How can a small protein grip a surface where exposed leucine and methionine lie among arginines, hydroxyl groups and a loop's polar backbone? That is the problem an 83-residue minibinder faces on this sigma factor from Nocardia tengchongensis.

Target, possibly a single domain: MSVRDSGSTAARFEQRRSRLTCQAFRMLGASGEAEDAVQDTWMRLSRTEIDSIRNLDGWLTTTLSRICLDVLRARRIDDRHPLGPGAPDPFPRGCDRFR

Starting binder: SAEARLQAIIDKVRLLIATIEGLSPDTEEDAEELVEELIDYIRDALESNGLADEYEIELEVEIEENEDGLYTIKIDMRVRRLQ

The predicted pose of the binder on its target:
């Protein structure tokens, strides 16, 4: 409930959200899936005892990457069936240096 | 063409390797799982693109604990034609 700026879990995640989104987009190539992966990463962080995390940046980027790899693997299974690809998503704003 | 599909896989795998090498997992098990998922992705990508009989992608992996008690992953990729 309380979203306070000084050191809260939510504030610490928000400081990193843009970078995590760019990482997810680089891995997934689709902005909707990238945002979903970042949201899933937040949900996992919010259920974790933050004091048990040795390095928050490491934990976040690792967790995100595991989620993204699961997504990529699920796509490969779907690609074996003739489902047809969707339209390509535009590169997310604020990620230009990761094009 | 088969060569174009292979190059797309290689480019994606290089991106995934670079991403994984930039991570610092908290446990050895998390590091191993990342590597296993990458290997599974490569296998599935080659199979779904009809390339598994023509090409092999091998990974040489090192996982080491660093001074902070986190893990470093180093991955070398080698691509071979099976002809």
């Amino acid at each position: 409930m309380s979203v306070r700026d000084s050191g809260s879990t939510a504030a610490r995640f928000e400081q990193r959200r843009s970078r995590l989104t760019c990482q997810a987009f680089r891995m997934l190539g689709a902005s909707g899936e990238a945002e979903d992966a970042v949201q899933d990463t937040w949900m996992r962080l919010s259920r974790t005892e933050i004091d048990s995390i040795r390095n928050l940046d490491g934990w976040l980027t690792t967790t995100l990457s595991r989620i993204c790899l699961d997504v990529l693997r699920a796509r490969r299974i779907d690609d074996r069936h003739p489902l047809g690809p969707g339209a390509p998503d535009p590169f997310p704003r604020g990620c230009d240096r990761f094009r | 063409s088969a060569e174009a599909r292979l190059q797309a896989i290689i480019d994606k795998v290089r991106l995934l390797i670079a991403t994984i090498e930039g991570l610092s997992p908290d446990t050895e098990e998390d590091a191993e799982e990342l590597v296993e998922e990458l290997i599974d992705y490569i296998r599935d990508a080659l199979e779904s693109n009809g390339l598994a009989d023509e090409y092999e992608i091998e990974l040489e992996v090192e996982i080491e604990e660093n001074e902070d008690g986190l893990y470093t992953i180093k991955i070398d990729m080698r691509v071979r034609r099976l002809q």

All structures and binding effects here are computed predictions, not measurements. Each mutant is built from and compared with the working design, the best so far, which changes only where stated. Substitutions are always in the binder.

## Mutant 1

Problem: E33 forms a salt bridge with target R66, and Y41 lies against target L72 and R76. What follows from E to S at position 33 with Y to D at 41?

Solution: Predicted affinity is lower. No reliable pose emerges, so contacts cannot show which substitution is responsible.

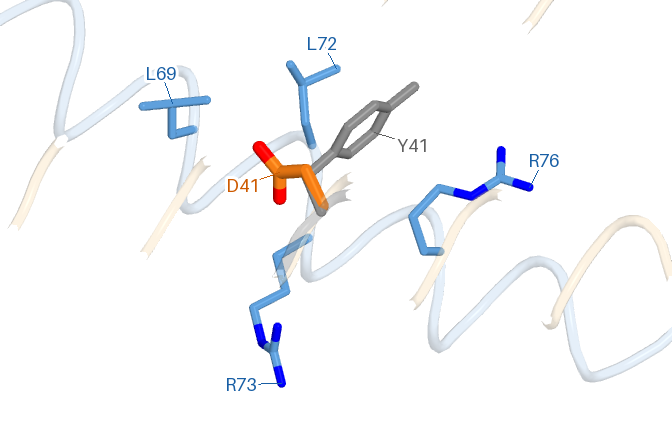
Y to D at 41, overlaid on the earlier pose near target L72 and R76, with the old side chain gray, the new orange and target residues blue. Dashes in these pictures mark polar contacts in a single prediction; some don't hold up in repeat predictions, and the text doesn't count them.

## Mutant 2

Problem: D44 pairs with target R73. What does D to A at position 44 do?

Solution: Expected affinity is essentially unchanged. Alanine still touches target R73, and the salt bridge appears dispensable.

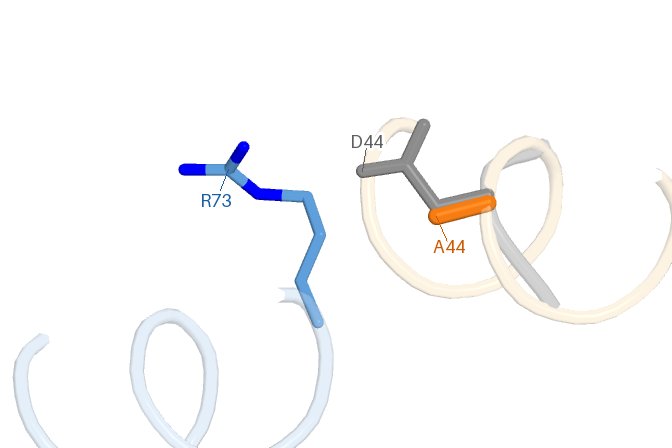
D to A at 44 beside target R73, with the old binder superimposed on the new pose.

## Mutant 3

Problem: A18, in the first helix, has no steady partner, while loop residue S24 grazes target G58. What about A to E at position 18 with S to V at 24?

Solution: The pair is expected to enhance affinity, and both join the working design. E18 forms a salt bridge with target R26, while V24 brushes target N55 and G58. Charge pairing plausibly helps, but neither substitution is tested alone.

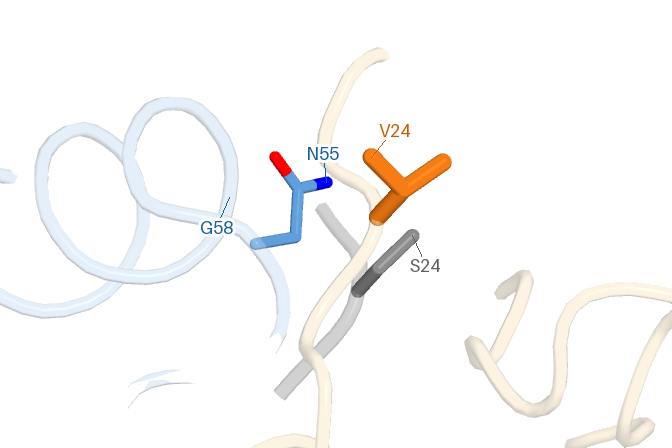
S to V at 24 near target N55 and G58.

## Mutant 4

Problem: Loop residue D26 touches target R54 and hydrogen-bonds to its backbone. How does D to W at position 26 fare?

Solution: Predicted affinity is much lower. Tryptophan contacts target I53, R54 and W59, but this packing apparently cannot replace the hydrogen bond.

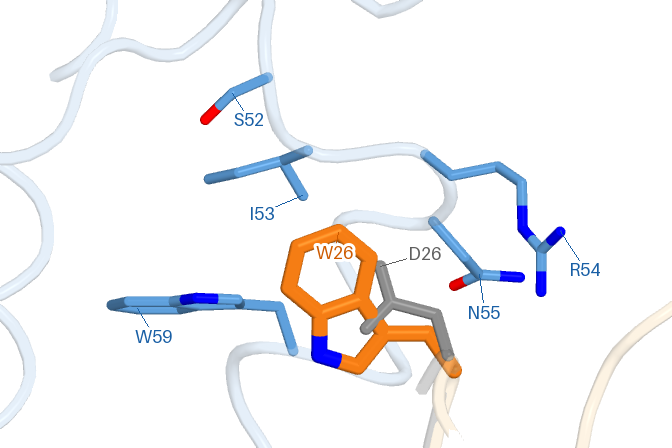
D to W at 26 near target I53, R54 and W59.

## Mutant 5

Problem: L23, in the same loop, rests on target T61. What comes of L to Q at position 23?

Solution: This is expected to enhance affinity greatly, and it is kept. Glutamine retains that contact and hydrogen-bonds to target S65, suggesting that an amide suits this hydroxyl-rich patch. Binder V24 and D26 gain contacts too, although D30 and D40 lose salt bridges.

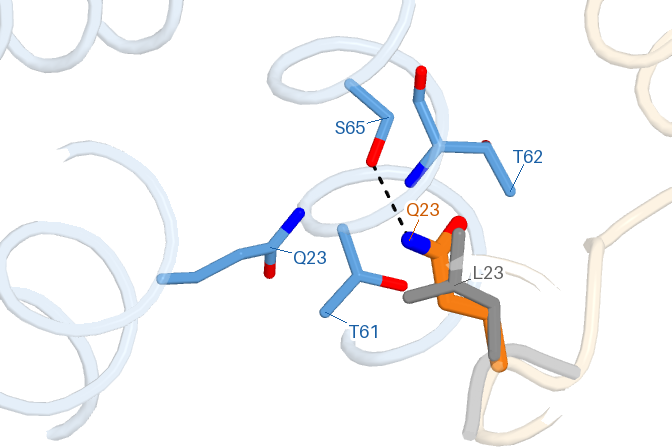
L to Q at 23 near target T61, T62 and S65.

## Mutant 6

Problem: The V24 backbone hydrogen-bonds to target N55, and D44 pairs with target R73. What about V to N at position 24 with D to M at 44?

Solution: Predicted affinity is far lower. N24 keeps the backbone bond and M44 touches target R73 and R76, but D26 loses contact with target I53 and W59. A disturbed loop may be responsible, though neither substitution is isolated.

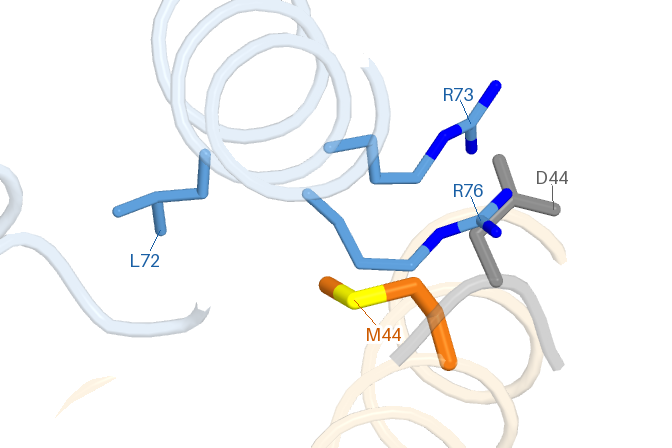
D to M at 44 near target R73 and R76.

## Mutant 7

Problem: E18 pairs with target R26, and D26 hydrogen-bonds to the backbone of target R54 and N55. What follows from E to K at position 18 with D to M at 26?

Solution: Together they are expected to reduce affinity sharply. Both new residues merely skim the target, and V24 loses its backbone bond. Lost hydrogen bonds and lysine facing arginine could both contribute.

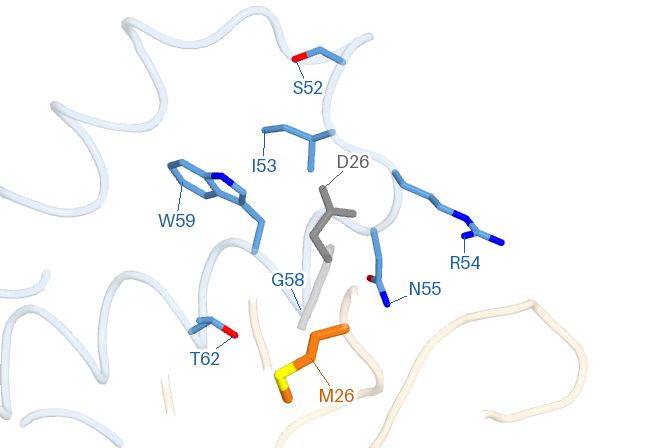
D to M at 26 near target R54, N55, G58 and T62.

## Mutant 8

Problem: D26 also nestles against target I53 and W59. What does D to N at position 26 do?

Solution: Predicted affinity stays about level. Asparagine preserves the bonds to the backbone of target R54 and N55, suggesting that these matter more than negative charge.

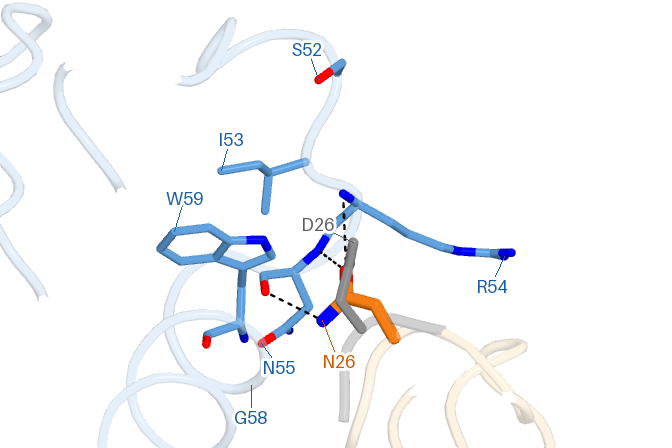
D to N at 26 near target R54 and N55.

## Mutant 9

Problem: In the second helix, E37 touches target R66 and L69 and sits near target D70. Both E37 and D44 pair with target R73. What about E to H at position 37 with D to A at 44?

Solution: Predicted affinity is higher, and both enter the working design. H37 still touches target R66 and L69, and A44 touches target R73. Since alanine alone was neutral earlier, histidine probably supplies the gain, perhaps by relieving repulsion from target D70.

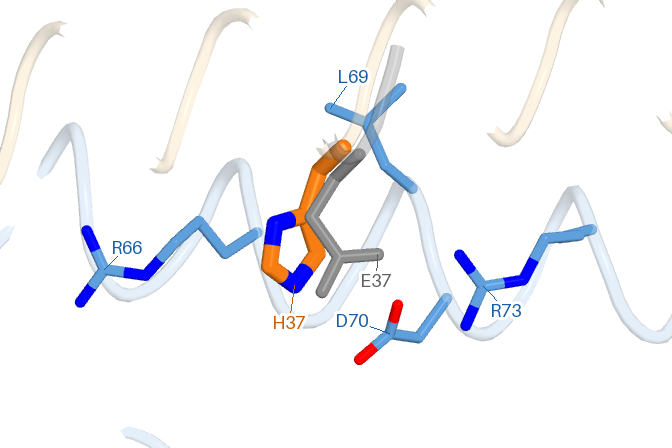
E to H at 37 near target R66, L69, D70 and R73.

## Mutant 10

Problem: L34 sits against target T62, S65 and R66, and Y41 against target L72. How does L to A at position 34 fare with Y to F at 41?

Solution: The combination is expected to reduce affinity. F41 touches target L72 and L83, but A34 hardly reaches the target. Lost leucine packing is a plausible, unisolated cause.

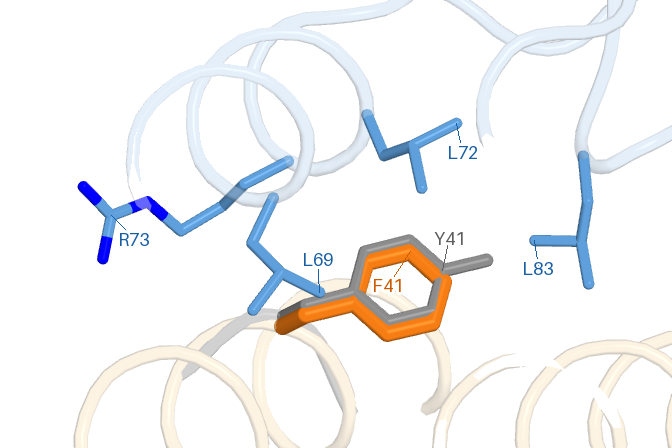
Y to F at 41 near target L72 and L83.

## Mutant 11

Problem: D40 touches target R73, and D68 grazes target R54. What comes of D to K at position 40 with D to G at 68?

Solution: Little changes in predicted affinity. K40 still touches target R73, and the G68 backbone bonds to target R54. These positions may be tolerant, or their effects may cancel.

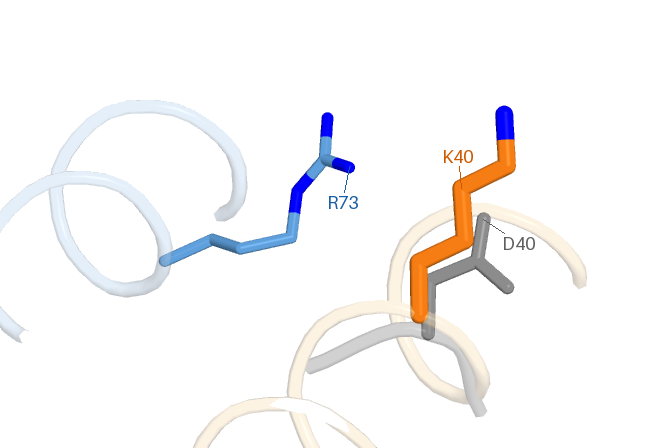
D to K at 40 beside target R73.

## Mutant 12

Problem: D26 bonds to the target loop, while D40 lies against target R73. What about D to I at position 26 with D to V at 40?

Solution: Predicted affinity is much lower. V40 keeps its neighbour, but I26 touches only target G58. Isoleucine's side chain cannot hydrogen-bond, which probably contributes.

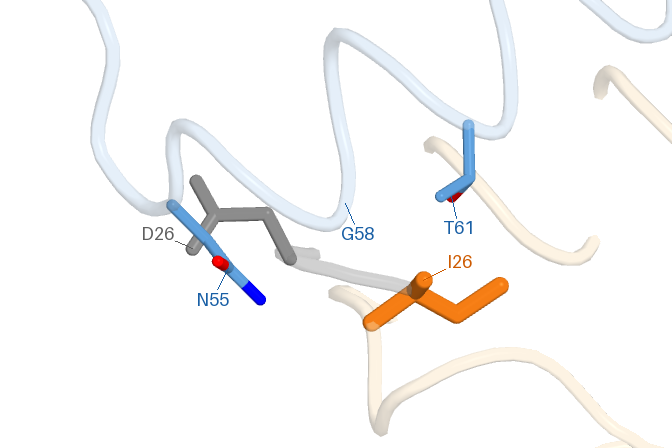
D to I at 26 near target N55 and G58, with the old binder superimposed on the new pose.

## Mutant 13

Problem: E33 pairs with target R66, and H37 touches target R66 and L69. What follows from E to D at position 33 with H to F at 37?

Solution: They are expected to reduce affinity greatly. The pose shifts, with F37 meeting target L72 and R73, D33 lacking the salt bridge, and L16 leaving target L69 and L72. Either the shorter acid or the nonpolar ring could displace the binder.

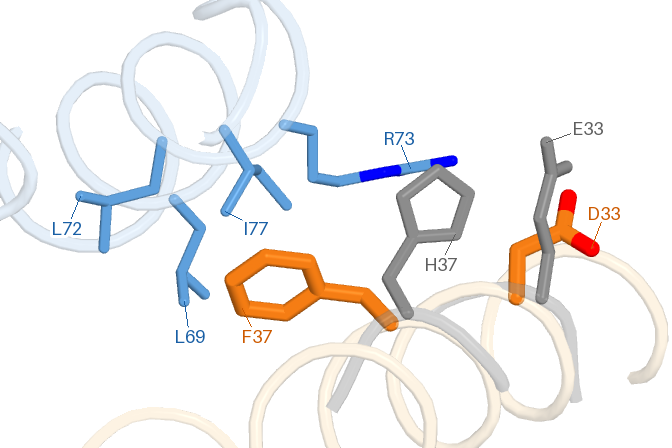
H to F at 37 and E to D at 33 near target L69, L72 and R73, with the old binder superimposed on the new pose.

## Mutant 14

Problem: The D26 side chain reaches the backbone of target R54 and N55. What does D to S at position 26 do?

Solution: Predicted affinity is lower. S26 bonds to target R54 only through its own backbone, so its polar side chain is probably too short.

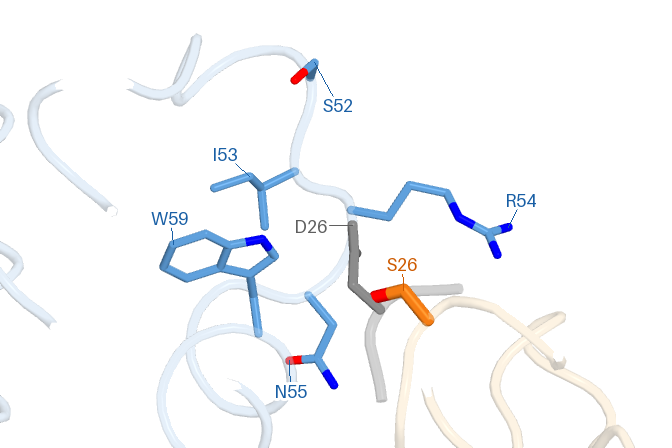
D to S at 26 near target R54 and N55.

## Mutant 15

Problem: T19 touches target Q23 and M27, and D26 bonds to the target loop. What about T to V at position 19 with D to R at 26?

Solution: Predicted affinity is far lower. Arginine might crowd the loop or repel target R54, but without a dependable pose this remains conjecture, and valine may contribute.

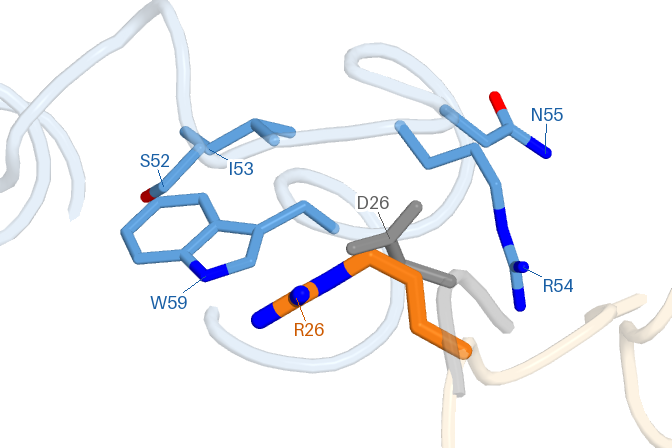
D to R at 26 near target R54, N55 and W59.

## Mutant 16

Problem: L15, in the first helix, leans on target R26. How does L to Q at position 15 fare?

Solution: Expected affinity is about the same. Q15 bonds to the backbone of target R26 while E18 loses its salt bridge, possibly an even trade.

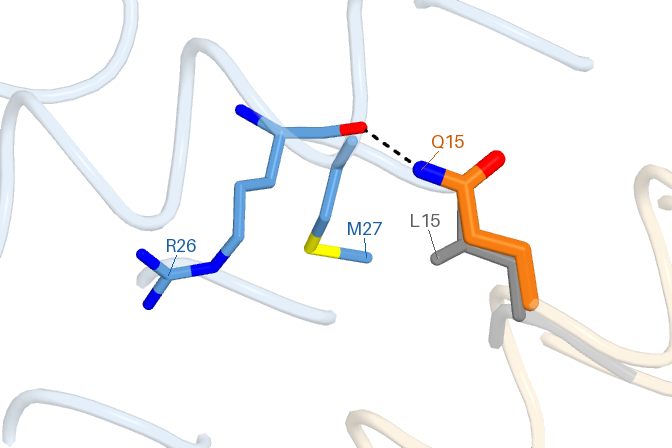
L to Q at 15 near target R26 and M27.

## Mutant 17

Problem: L34 fits against target T62, S65 and R66. What comes of L to F at position 34?

Solution: The substitution is expected to reduce affinity markedly. F34 meets target S65 and L69, and binder Q23 loses its bond to target S65. The larger ring seems to dislodge the binder's loop.

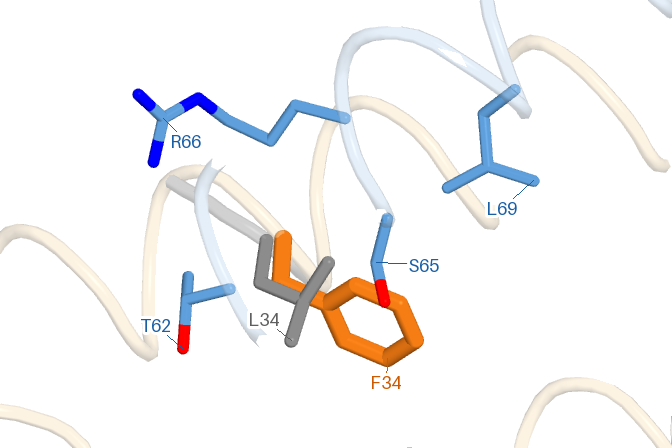
L to F at 34 near target T62, S65, R66 and L69.

## Mutant 18

Problem: Binder Q23 touches target T61 and T62 and bonds to target S65. What does Q to N at position 23 do?

Solution: Predicted affinity is lower. The bond survives, but contact with target T62 goes, and V24 and D26 lose interactions. The shorter amide may pull the loop out of position.

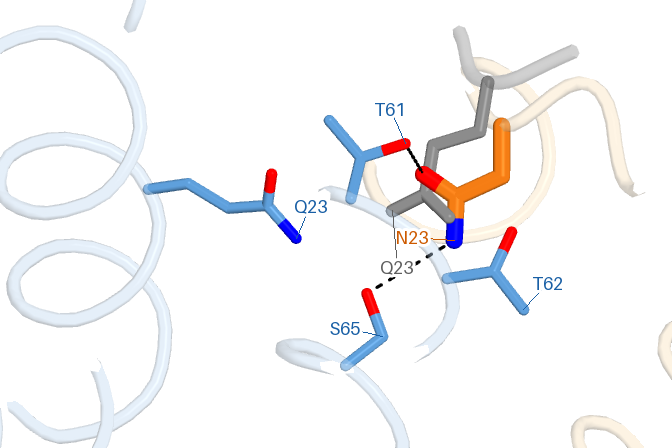
Q to N at 23 near target T61, T62 and S65.

## What the predictions favor

The best design is mutant 9, with far higher predicted affinity than the start and a confidently modelled interface. It carries A to E at 18, L to Q at 23, S to V at 24, E to H at 37 and D to A at 44.

Final binder: SAEARLQAIIDKVRLLIETIEGQVPDTEEDAEELVEHLIDYIRAALESNGLADEYEIELEVEIEENEDGLYTIKIDMRVRRLQ

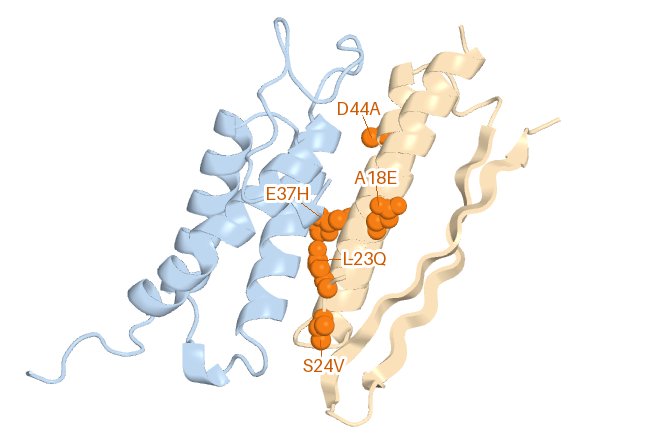
The final complex, with the target pale blue, the binder pale orange and substituted side chains as orange spheres.

The predictions favor a closely fitted polar loop, with glutamine at binder position 23 and aspartate or asparagine at 26. Beside it, they favor leucine at 34 and probably histidine over glutamate at 37. L16, L38 and Y41 cover target M27, L69 and L72, while E18 and E33 pair with target arginines, though their individual contributions are untested. Positions 15 and 44 tolerate some change. The substitutions to avoid are bulky, nonpolar or undersized side chains at 26, a shorter amide at 23, and phenylalanine at 34.